User: Which surface of the target does this minibinder cover? The target is a TfoX/Sxy family protein from Chitinophagaceae, and the binder has 87 residues.

Target: MAFDEKMADRVRELIAPASANVEEKKIFGGLCFMVDDKMCVGVKADHIMLRIDPALTEGALEEEGCKPMVHGGKTMPGFVFVDNSALRTKKQLEHWVERALAYNKLASPSKKKTAAAPKKKAAAKKK

Starting binder: SEKEEFIRDLENFIREVSPISPLITAVSSAALSSLKRGDDKRAADIVLDAAENSGAFYEALKELPREDADAYFAFGMLSSGMRYIRQ

Modelled complex:
């Protein structure tokens, strides 16, 4: 089954204003949002996967609909799955996506080959 | 098809992890081989059993570079897909 396209649209709207460097990659039946050349949020058919601050992982796993990566109680800090049923409202989705974006900015100084030249045309830009 | 796309994604994943981890590569390649033979449950068992029960595989996951957590994230997308296949 493919990923939930409505959820993907909702995530896209939240991520787009956060970075000028966003790419989307289809992978293993889902859609992964690459922010600043790193995987940030993955959208599947009935859940999303997020990379968050490792220090927040234990607290996050107590929230309804949030599950650890890897079964058996082994938690990889910084990676969580959240069921779509816990993402029905805009506030619920913002809660998770904003945490993923915040961590992406803090823990991700890596750049692939995008030491790109600055934009030359800024004169006709709107805010 | 869904399965053909999954197979292609697994081939790409193997290509991405091969310079990083021989063990993750070997496990993923075995799962790929099973998928190509139509033994989808075995493919899922290979991945999930390694992830859950192999200390060496757990150590290989920990060795993934922190600044290249993409391989680990991609593995999460893979294992989520394998759970779906196994059920």
């Amino acid at each position: 089954m493919a990923f939930d396209e409505k959820m993907a649209d909702r995530v896209r709207e939240l991520i787009a204003p956060a970075s000028a460097n966003v790419e989307e990659k289809k992978i293993f039946g889902g859609l992964c949002f690459m922010v600043d050349d790193k995987m940030c949020v993955g959208v599947k058919a009935d859940h999303i996967m997020l990379r968050i601050d490792p220090a927040l992982t234990e607290g996050a796993l107590e929230e309804e609909g949030c599950k650890p990566m890897v079964h058996g109680g082994k938690t990889m800090p910084g990676f969580v799955f959240v069921d779509n049923s816990a993402l029905r409202t805009k506030k619920q989705l913002e809660h998770w996506v904003e945490r993923a974006l915040a961590y992406n900015k803090l823990a991700s100084p890596s750049k692939k080959k995008t030491a790109a030249a600055p934009k030359k045309k800024a004169a006709a830009k709107k805010k | 098809s869904e399965k053909e796309e999954f197979i292609r994604d697994l081939e790409n994943f193997i290509r991405e992890v091969s310079p990083i981890s021989p063990l993750i590569t070997a496990v993923s390649s075995a799962a790929l081989s099973s998928l190509k033979r139509g033994d989808d449950k075995r493919a899922a068992d290979i991945v999930l059993d390694a992830a859950e029960n192999s200390g060496a595989f757990y150590e290989a996951l920990k060795e993934l570079p922190r600044e290249d957590a993409d391989a680990y994230f991609a593995f999460g997308m893979l294992s989520s897909g394998m759970r779906y296949i196994r059920q």

Reply: It covers a largely nonpolar patch of beta strands and the neighboring loops, bordered by lysine, arginine and histidine. Binder helix 5 lies across the strands, with helices 1, 3 and 4 at the edges. All structures and outcomes here are computed, not measured.

User: The starting binder is our first working design. Does the E16L/S79E/G81A variant lose affinity for the target?

Reply: No, it gains predicted affinity and becomes the working design. In helix 5, E79 hydrogen bonds to target H71, where serine had no lasting contact, and A81 grazes target F28 and K44. L16, in helix 1, stays off the target. Elsewhere, binder A51 gains a backbone hydrogen bond with target G72. Glutamate's reach and alanine's preference for helices may both help, but the step doesn't separate them.

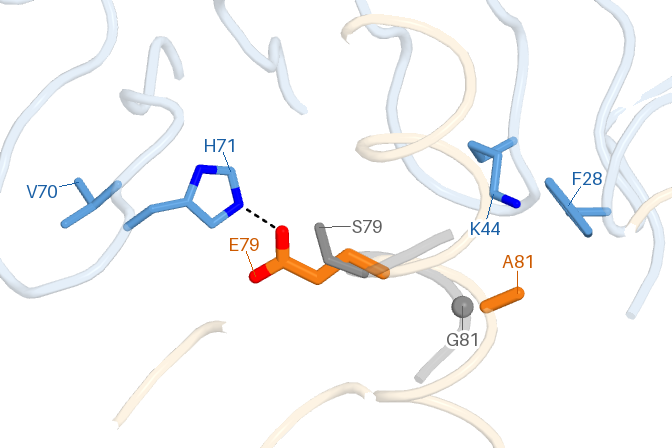
G81A and S79E near target F28, K44 and H71, with old side chains gray, new ones orange and target residues blue. Throughout, dashed lines are the polar contacts of just the one model drawn; only those that persist from model to model count as bonds in the text.

User: Does F75N/L78V bind more tightly or more loosely than the working design?

Reply: Far more loosely, by prediction, so it is dropped. In helix 5, F75 lay against target H71 and L78 against target F28. The variant can't be placed reliably, so its contacts are unknown. Both substitutions remove nonpolar surface, a plausible cause.

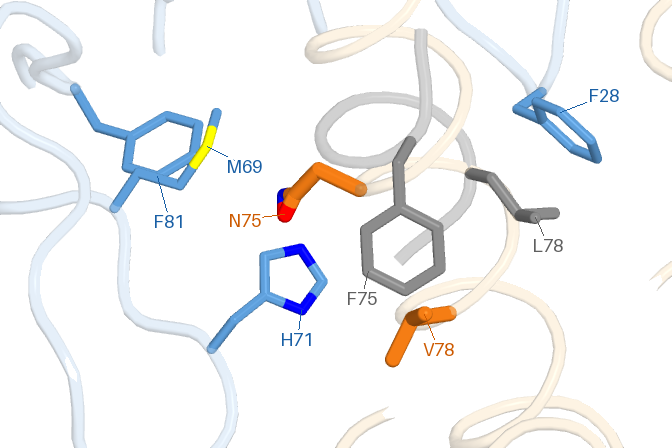
F75N and L78V with target F28, M69, H71 and F81.

User: Up, down or flat: how does A69P affect binding?

Reply: Up, in the prediction, and it is carried forward. Early in helix 5, proline rests against target R51 as alanine did. Binder P65 gains contact with target M76, while the hydrogen bonds from binder A51 and E79 disappear. Proline often suits the start of a helix, but these contacts don't clearly explain the gain.

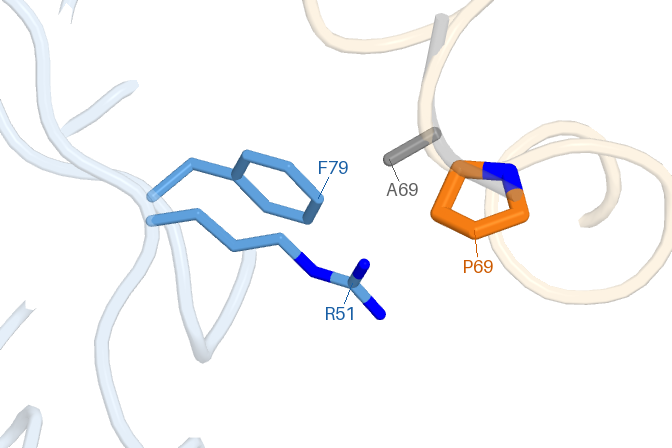
A69P beside target R51 and F79.

User: Does Y84R cost affinity?

Reply: No, predicted affinity is preserved, and the working design stays as it is. Near the end of helix 5, tyrosine touched target M1, whereas arginine only brushes target A45. The tyrosine contact appears dispensable.

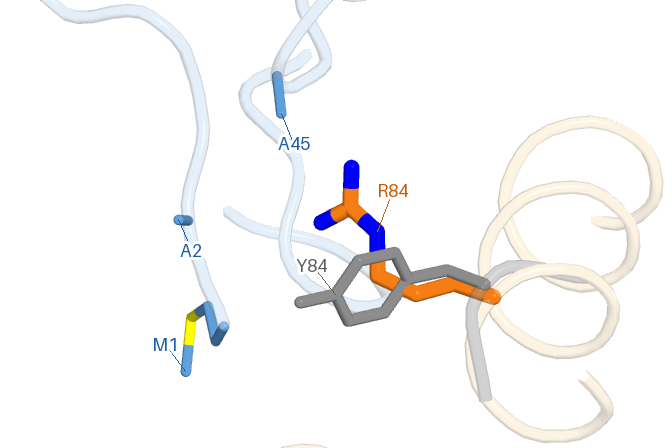
Y84R with target M1, A2 and A45.

User: Is binding tighter or looser with S80Y?

Reply: Looser, as modelled, so S80 stays. This helix 5 serine hydrogen bonds to target H47. Tyrosine instead leans on target K44 and H47 and bonds to target D46, while binder M77 loses its backbone hydrogen bond to target K44. The ring may keep the helix from seating closely, despite its new contacts.

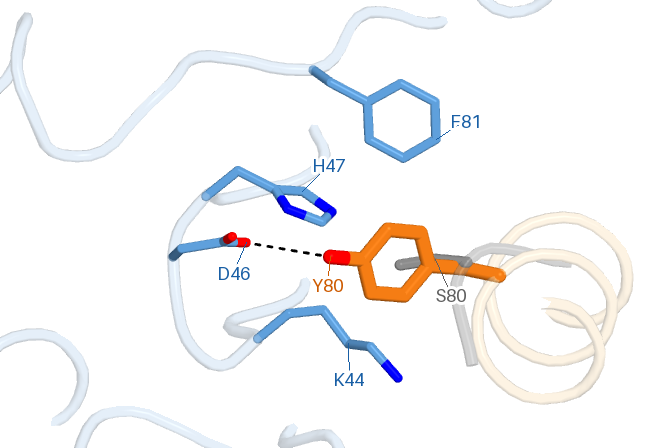
S80Y among target K44, D46, H47 and F81.

User: Up, down or flat for P69Q/D70I?

Reply: Predicted binding goes far down, and neither is kept. Q69 still meets target R51. D70, in helix 5, touched target K38 and M39 and hydrogen bonded to the M39 backbone; isoleucine retains only contact with M39. Binder Y72 also loses its bond to target H71. Putting a nonpolar group where the target backbone had a polar partner is probably costly, though Q69 could contribute.

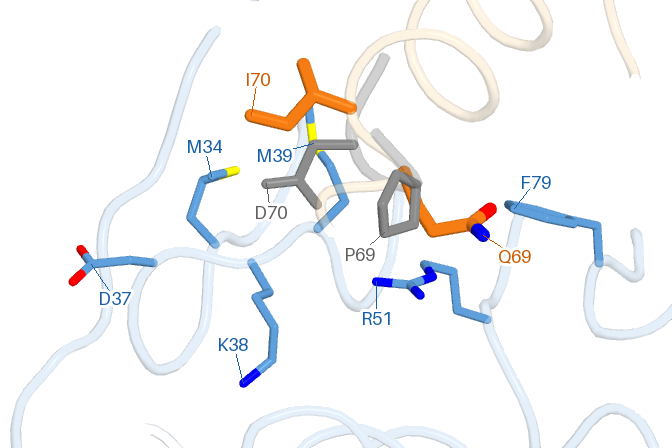
D70I and P69Q near target K38, M39 and R51.

User: Does the P65V/A74Q variant lose affinity?

Reply: No, it gains computed affinity, and both substitutions join the working design. In helix 4, V65 keeps proline's contact with target M76 and adds target F79. In helix 5, Q74 settles against target I27 and M39, which alanine hardly reached. Binder E52 and Y58 also gain hydrogen bonds to the backbone of target G72 and T75, respectively. Fuller coverage of nonpolar surface may explain the gain, though neither substitution is tested alone.

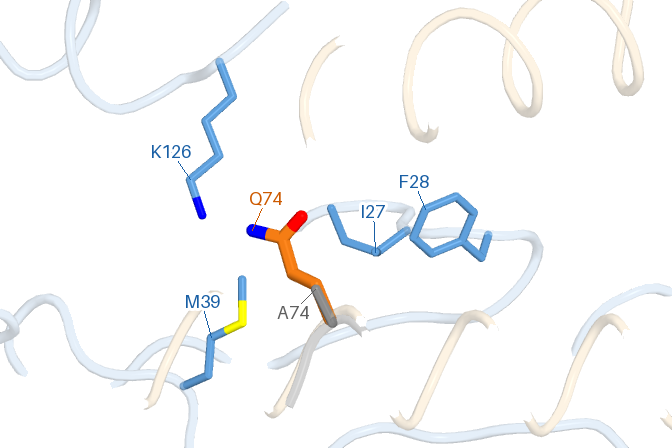
A74Q with target I27, F28 and M39.

User: Does V65L/D70Q/L78V hold the target more tightly or more loosely?

Reply: Far more loosely, the prediction says, so it is discarded. L65 keeps target F79 but loses target M76. Q70 preserves the bond to the target M39 backbone but lacks aspartate's negative charge beside target K38. V78 still reaches target F28. Replacing D70 and shortening L78 each featured in an earlier large loss, so both are suspects.

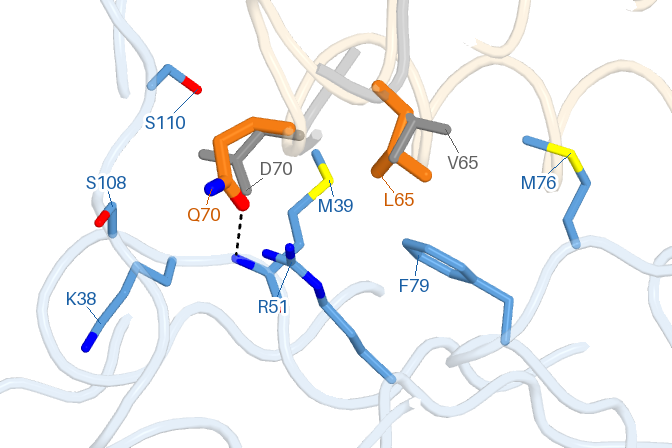
D70Q and V65L near target K38, M39, M76 and F79.

User: Does N12A/P69A send binding up, down or leave it flat?

Reply: Flat, as computed, so the working design is unchanged. Position 12, in helix 1, has no lasting target contact either way. A69 only skims target R51 and F79, where proline sat against R51. The earlier advantage of proline doesn't show in this combination.

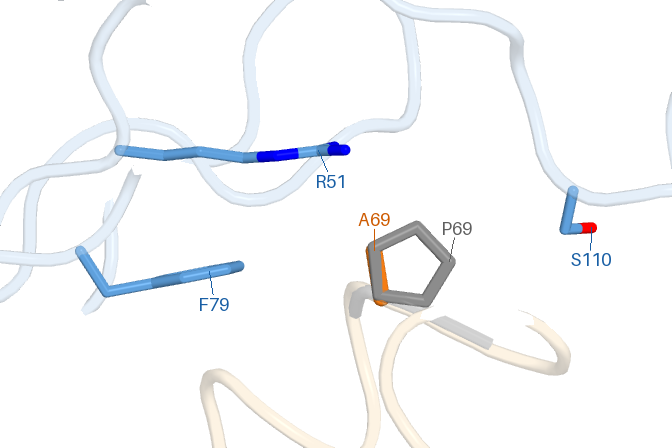
P69A with target R51, F79 and S110.

User: Is affinity lost with R8T?

Reply: No, it is predicted to hold, and R8 stays. Neither side chain at this helix 1 position steadily engages the target. The backbone bond between binder E52 and target G72 disappears without evident cost.

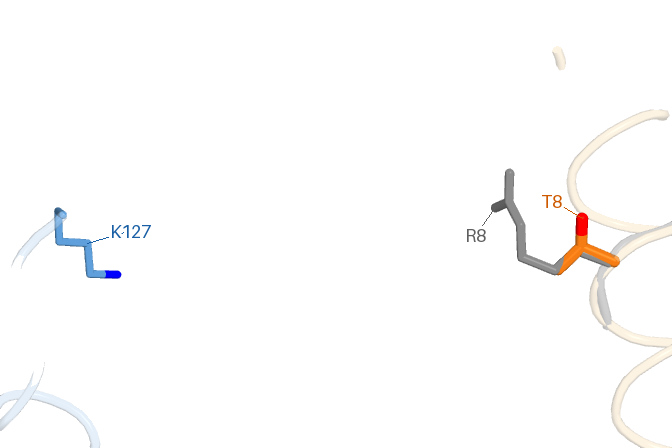
R8T with target K127.

User: Tighter or looser with P69Y/G76L?

Reply: Much looser in the prediction, and both are dropped. Y69 keeps the contact with target R51. G76, midway along helix 5, lightly touched target M49, M69 and F81; leucine presses against target M49, M69 and F79. Meanwhile binder D70 loses target K38, and binder S80 loses its bond to target H47. Leucine may wedge the helix away from the strands, although the bulky tyrosine could share the blame.

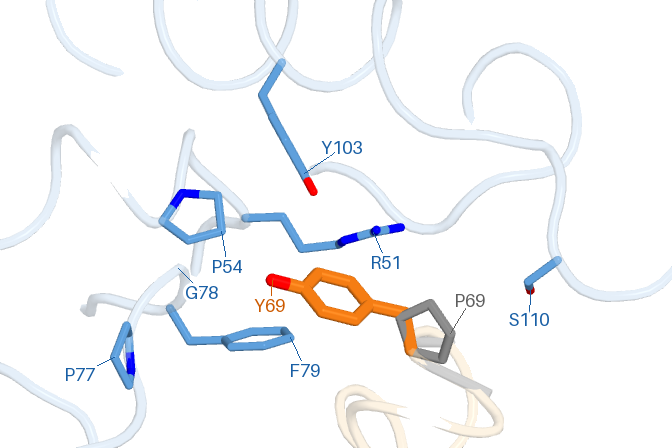
P69Y near target R51, F79 and Y103.

User: Up, down or flat: what does F6I/L16Q/Y58R do?

Reply: Flat, by prediction, so none is adopted. In helix 1, I6 keeps target F28 and adds target M1, while position 16 remains out of contact. In helix 4, Y58 touched target H71, K74 and M76 and bonded to the target T75 backbone; arginine meets only target G73 and K74. This loop seems to accept different partners, unless the substitutions offset one another.

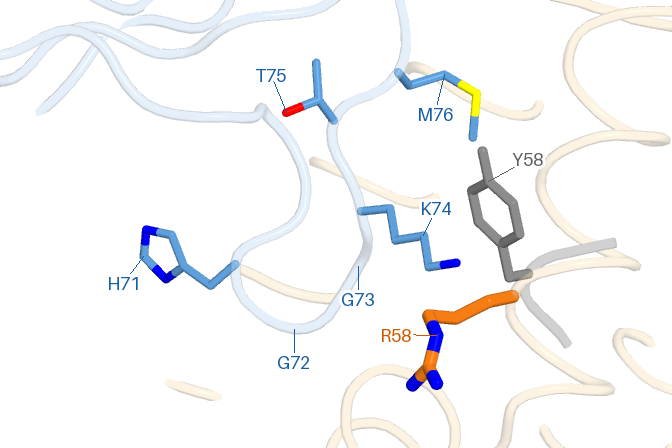
Y58R beside target H71, G73, K74, T75 and M76.

User: Does R8K/L16F/E52D lose affinity?

Reply: No, modelled affinity is preserved, and the working design stands. Binder positions 8 and 16 still make no steady contact. In helix 3, D52 only grazes target V70, H71 and G72, giving up the backbone bond that E52 made to G72. Again that bond looks optional.

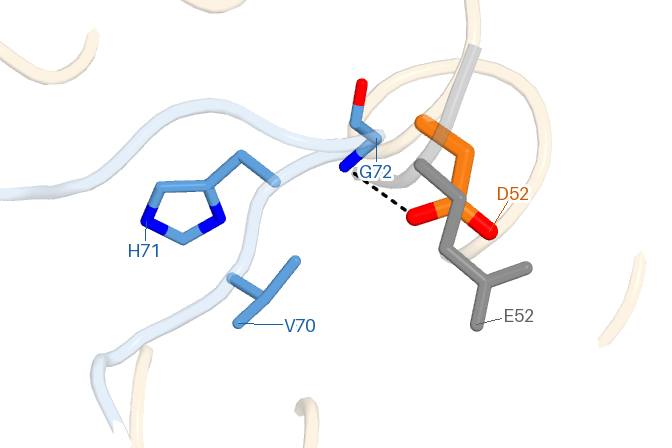
E52D near target V70, H71 and G72.

User: Does D9L/Y58F/G76S bind more tightly or more loosely?

Reply: Far more loosely, as predicted, so it is set aside. In helix 1, L9 still touches target I27 and F28 but can't make aspartate's hydrogen bond to the F28 backbone. F58 keeps its ring contacts but loses the bond to target T75. S76 sits against target M69, and binder F73 loses target C40 and L50. Since the Y58R variant tolerates losing the T75 bond, D9L and G76S are the likelier causes.

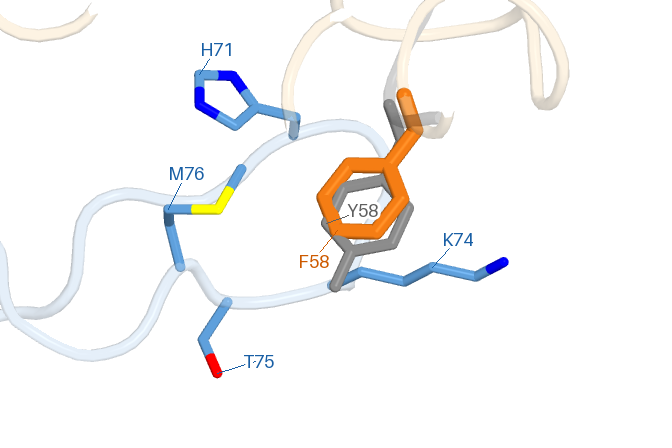
Y58F with target H71, K74, T75 and M76.

User: Is binding up, down or flat with F6M/A51N?

Reply: Flat in the model, and neither is carried forward. M6 meets target F28 as phenylalanine did. In helix 3, N51 turns alanine's faint contacts into hydrogen bonds with target V70, H71 and G72. Binder E52 and S80 lose their bonds to the target, however, so the changes may cancel. New polar contacts also have to repay the cost of shedding water.

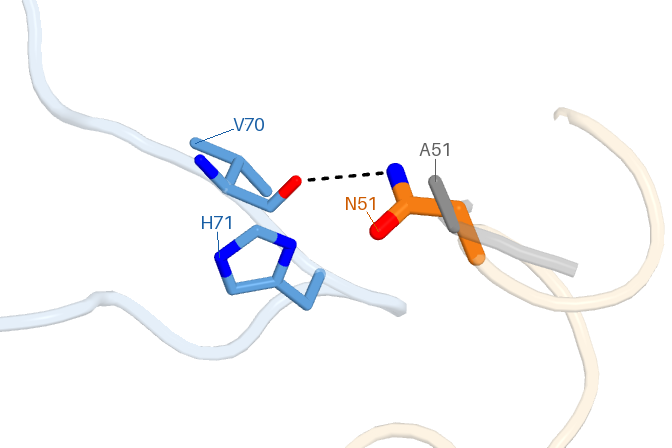
A51N beside target V70 and H71.

User: Does the E5Q/F73L variant lose affinity?

Reply: Yes, predicted affinity is lost, so it is rejected. In helix 5, F73 nestles among target C32, M39, C40, V41, G42, M49, L50, R51 and F79. Leucine reaches only M39 and F79 of that pocket. Q5, in helix 1, loses just a glancing contact with target K26, so an underfilled pocket is the more probable explanation.

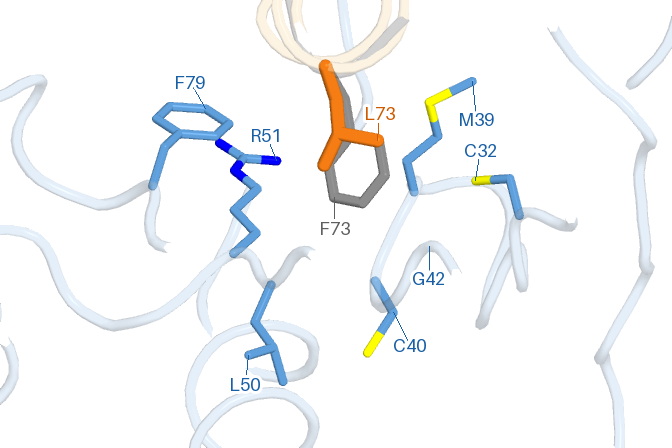
F73L among target C32, M39, C40, G42, L50, R51 and F79.

User: Tighter or looser with P69A alone?

Reply: Neither; it is expected to bind about as well, and P69 stays. Alanine has only light contact with target R51 and F79, while binder M77 gains target I27. Proline's earlier benefit may depend on the surrounding sequence, which now includes V65 and Q74.

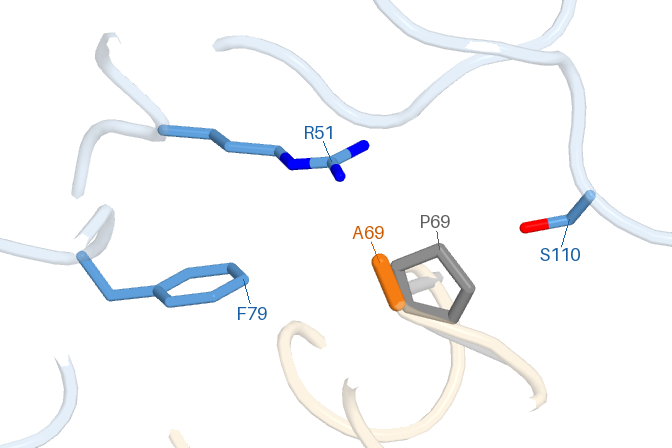
P69A beside target R51, F79 and S110.

User: Which design is best overall?

Reply: The working design carrying E16L/P65V/A69P/A74Q/S79E/G81A. It is predicted to bind far better than the start, and its interface is modelled with confidence.

Final binder: SEKEEFIRDLENFIRLVSPISPLITAVSSAALSSLKRGDDKRAADIVLDAAENSGAFYEALKELVREDPDAYFQFGMLESAMRYIRQ

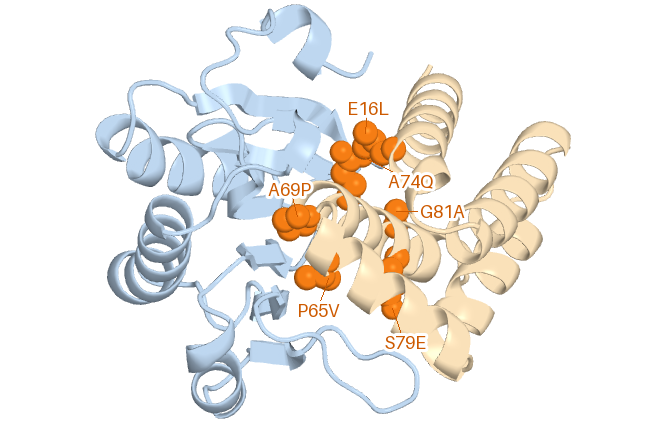
The whole final complex, with the target pale blue, the binder pale orange and side chains that differ from the start as orange spheres.

User: What does this target want from a binder?

Reply: The predictions favor a helix seated closely on the strands. Binder F73 supplies an aromatic ring for the pocket around target M39, M49 and F79, flanked by binder Y72 and M77, which no step varies. Small residues appear to suit binder positions 76 and 80: glycine leaves room, and serine bonds to target H47.

Around that core, the favored design has aspartates at binder positions 9 and 70, bonding to the backbone of target F28 and M39. Nonpolar side chains at binder 6, 10 and 78 cover target F28, while binder V65 and Q74 extend the coverage around target F79 and I27. Much of this evidence comes from combined substitutions, so individual roles remain inferences.

Binder positions 8, 12, 16 and 84 look permissive, as do 51 and 52 beside the target loop, and 69 accepts proline or alanine in the final design. The predictions argue against shrinking F73 or putting a bulky ring at 80 and, less directly, against enlarging G76, shortening L78 or replacing either aspartate.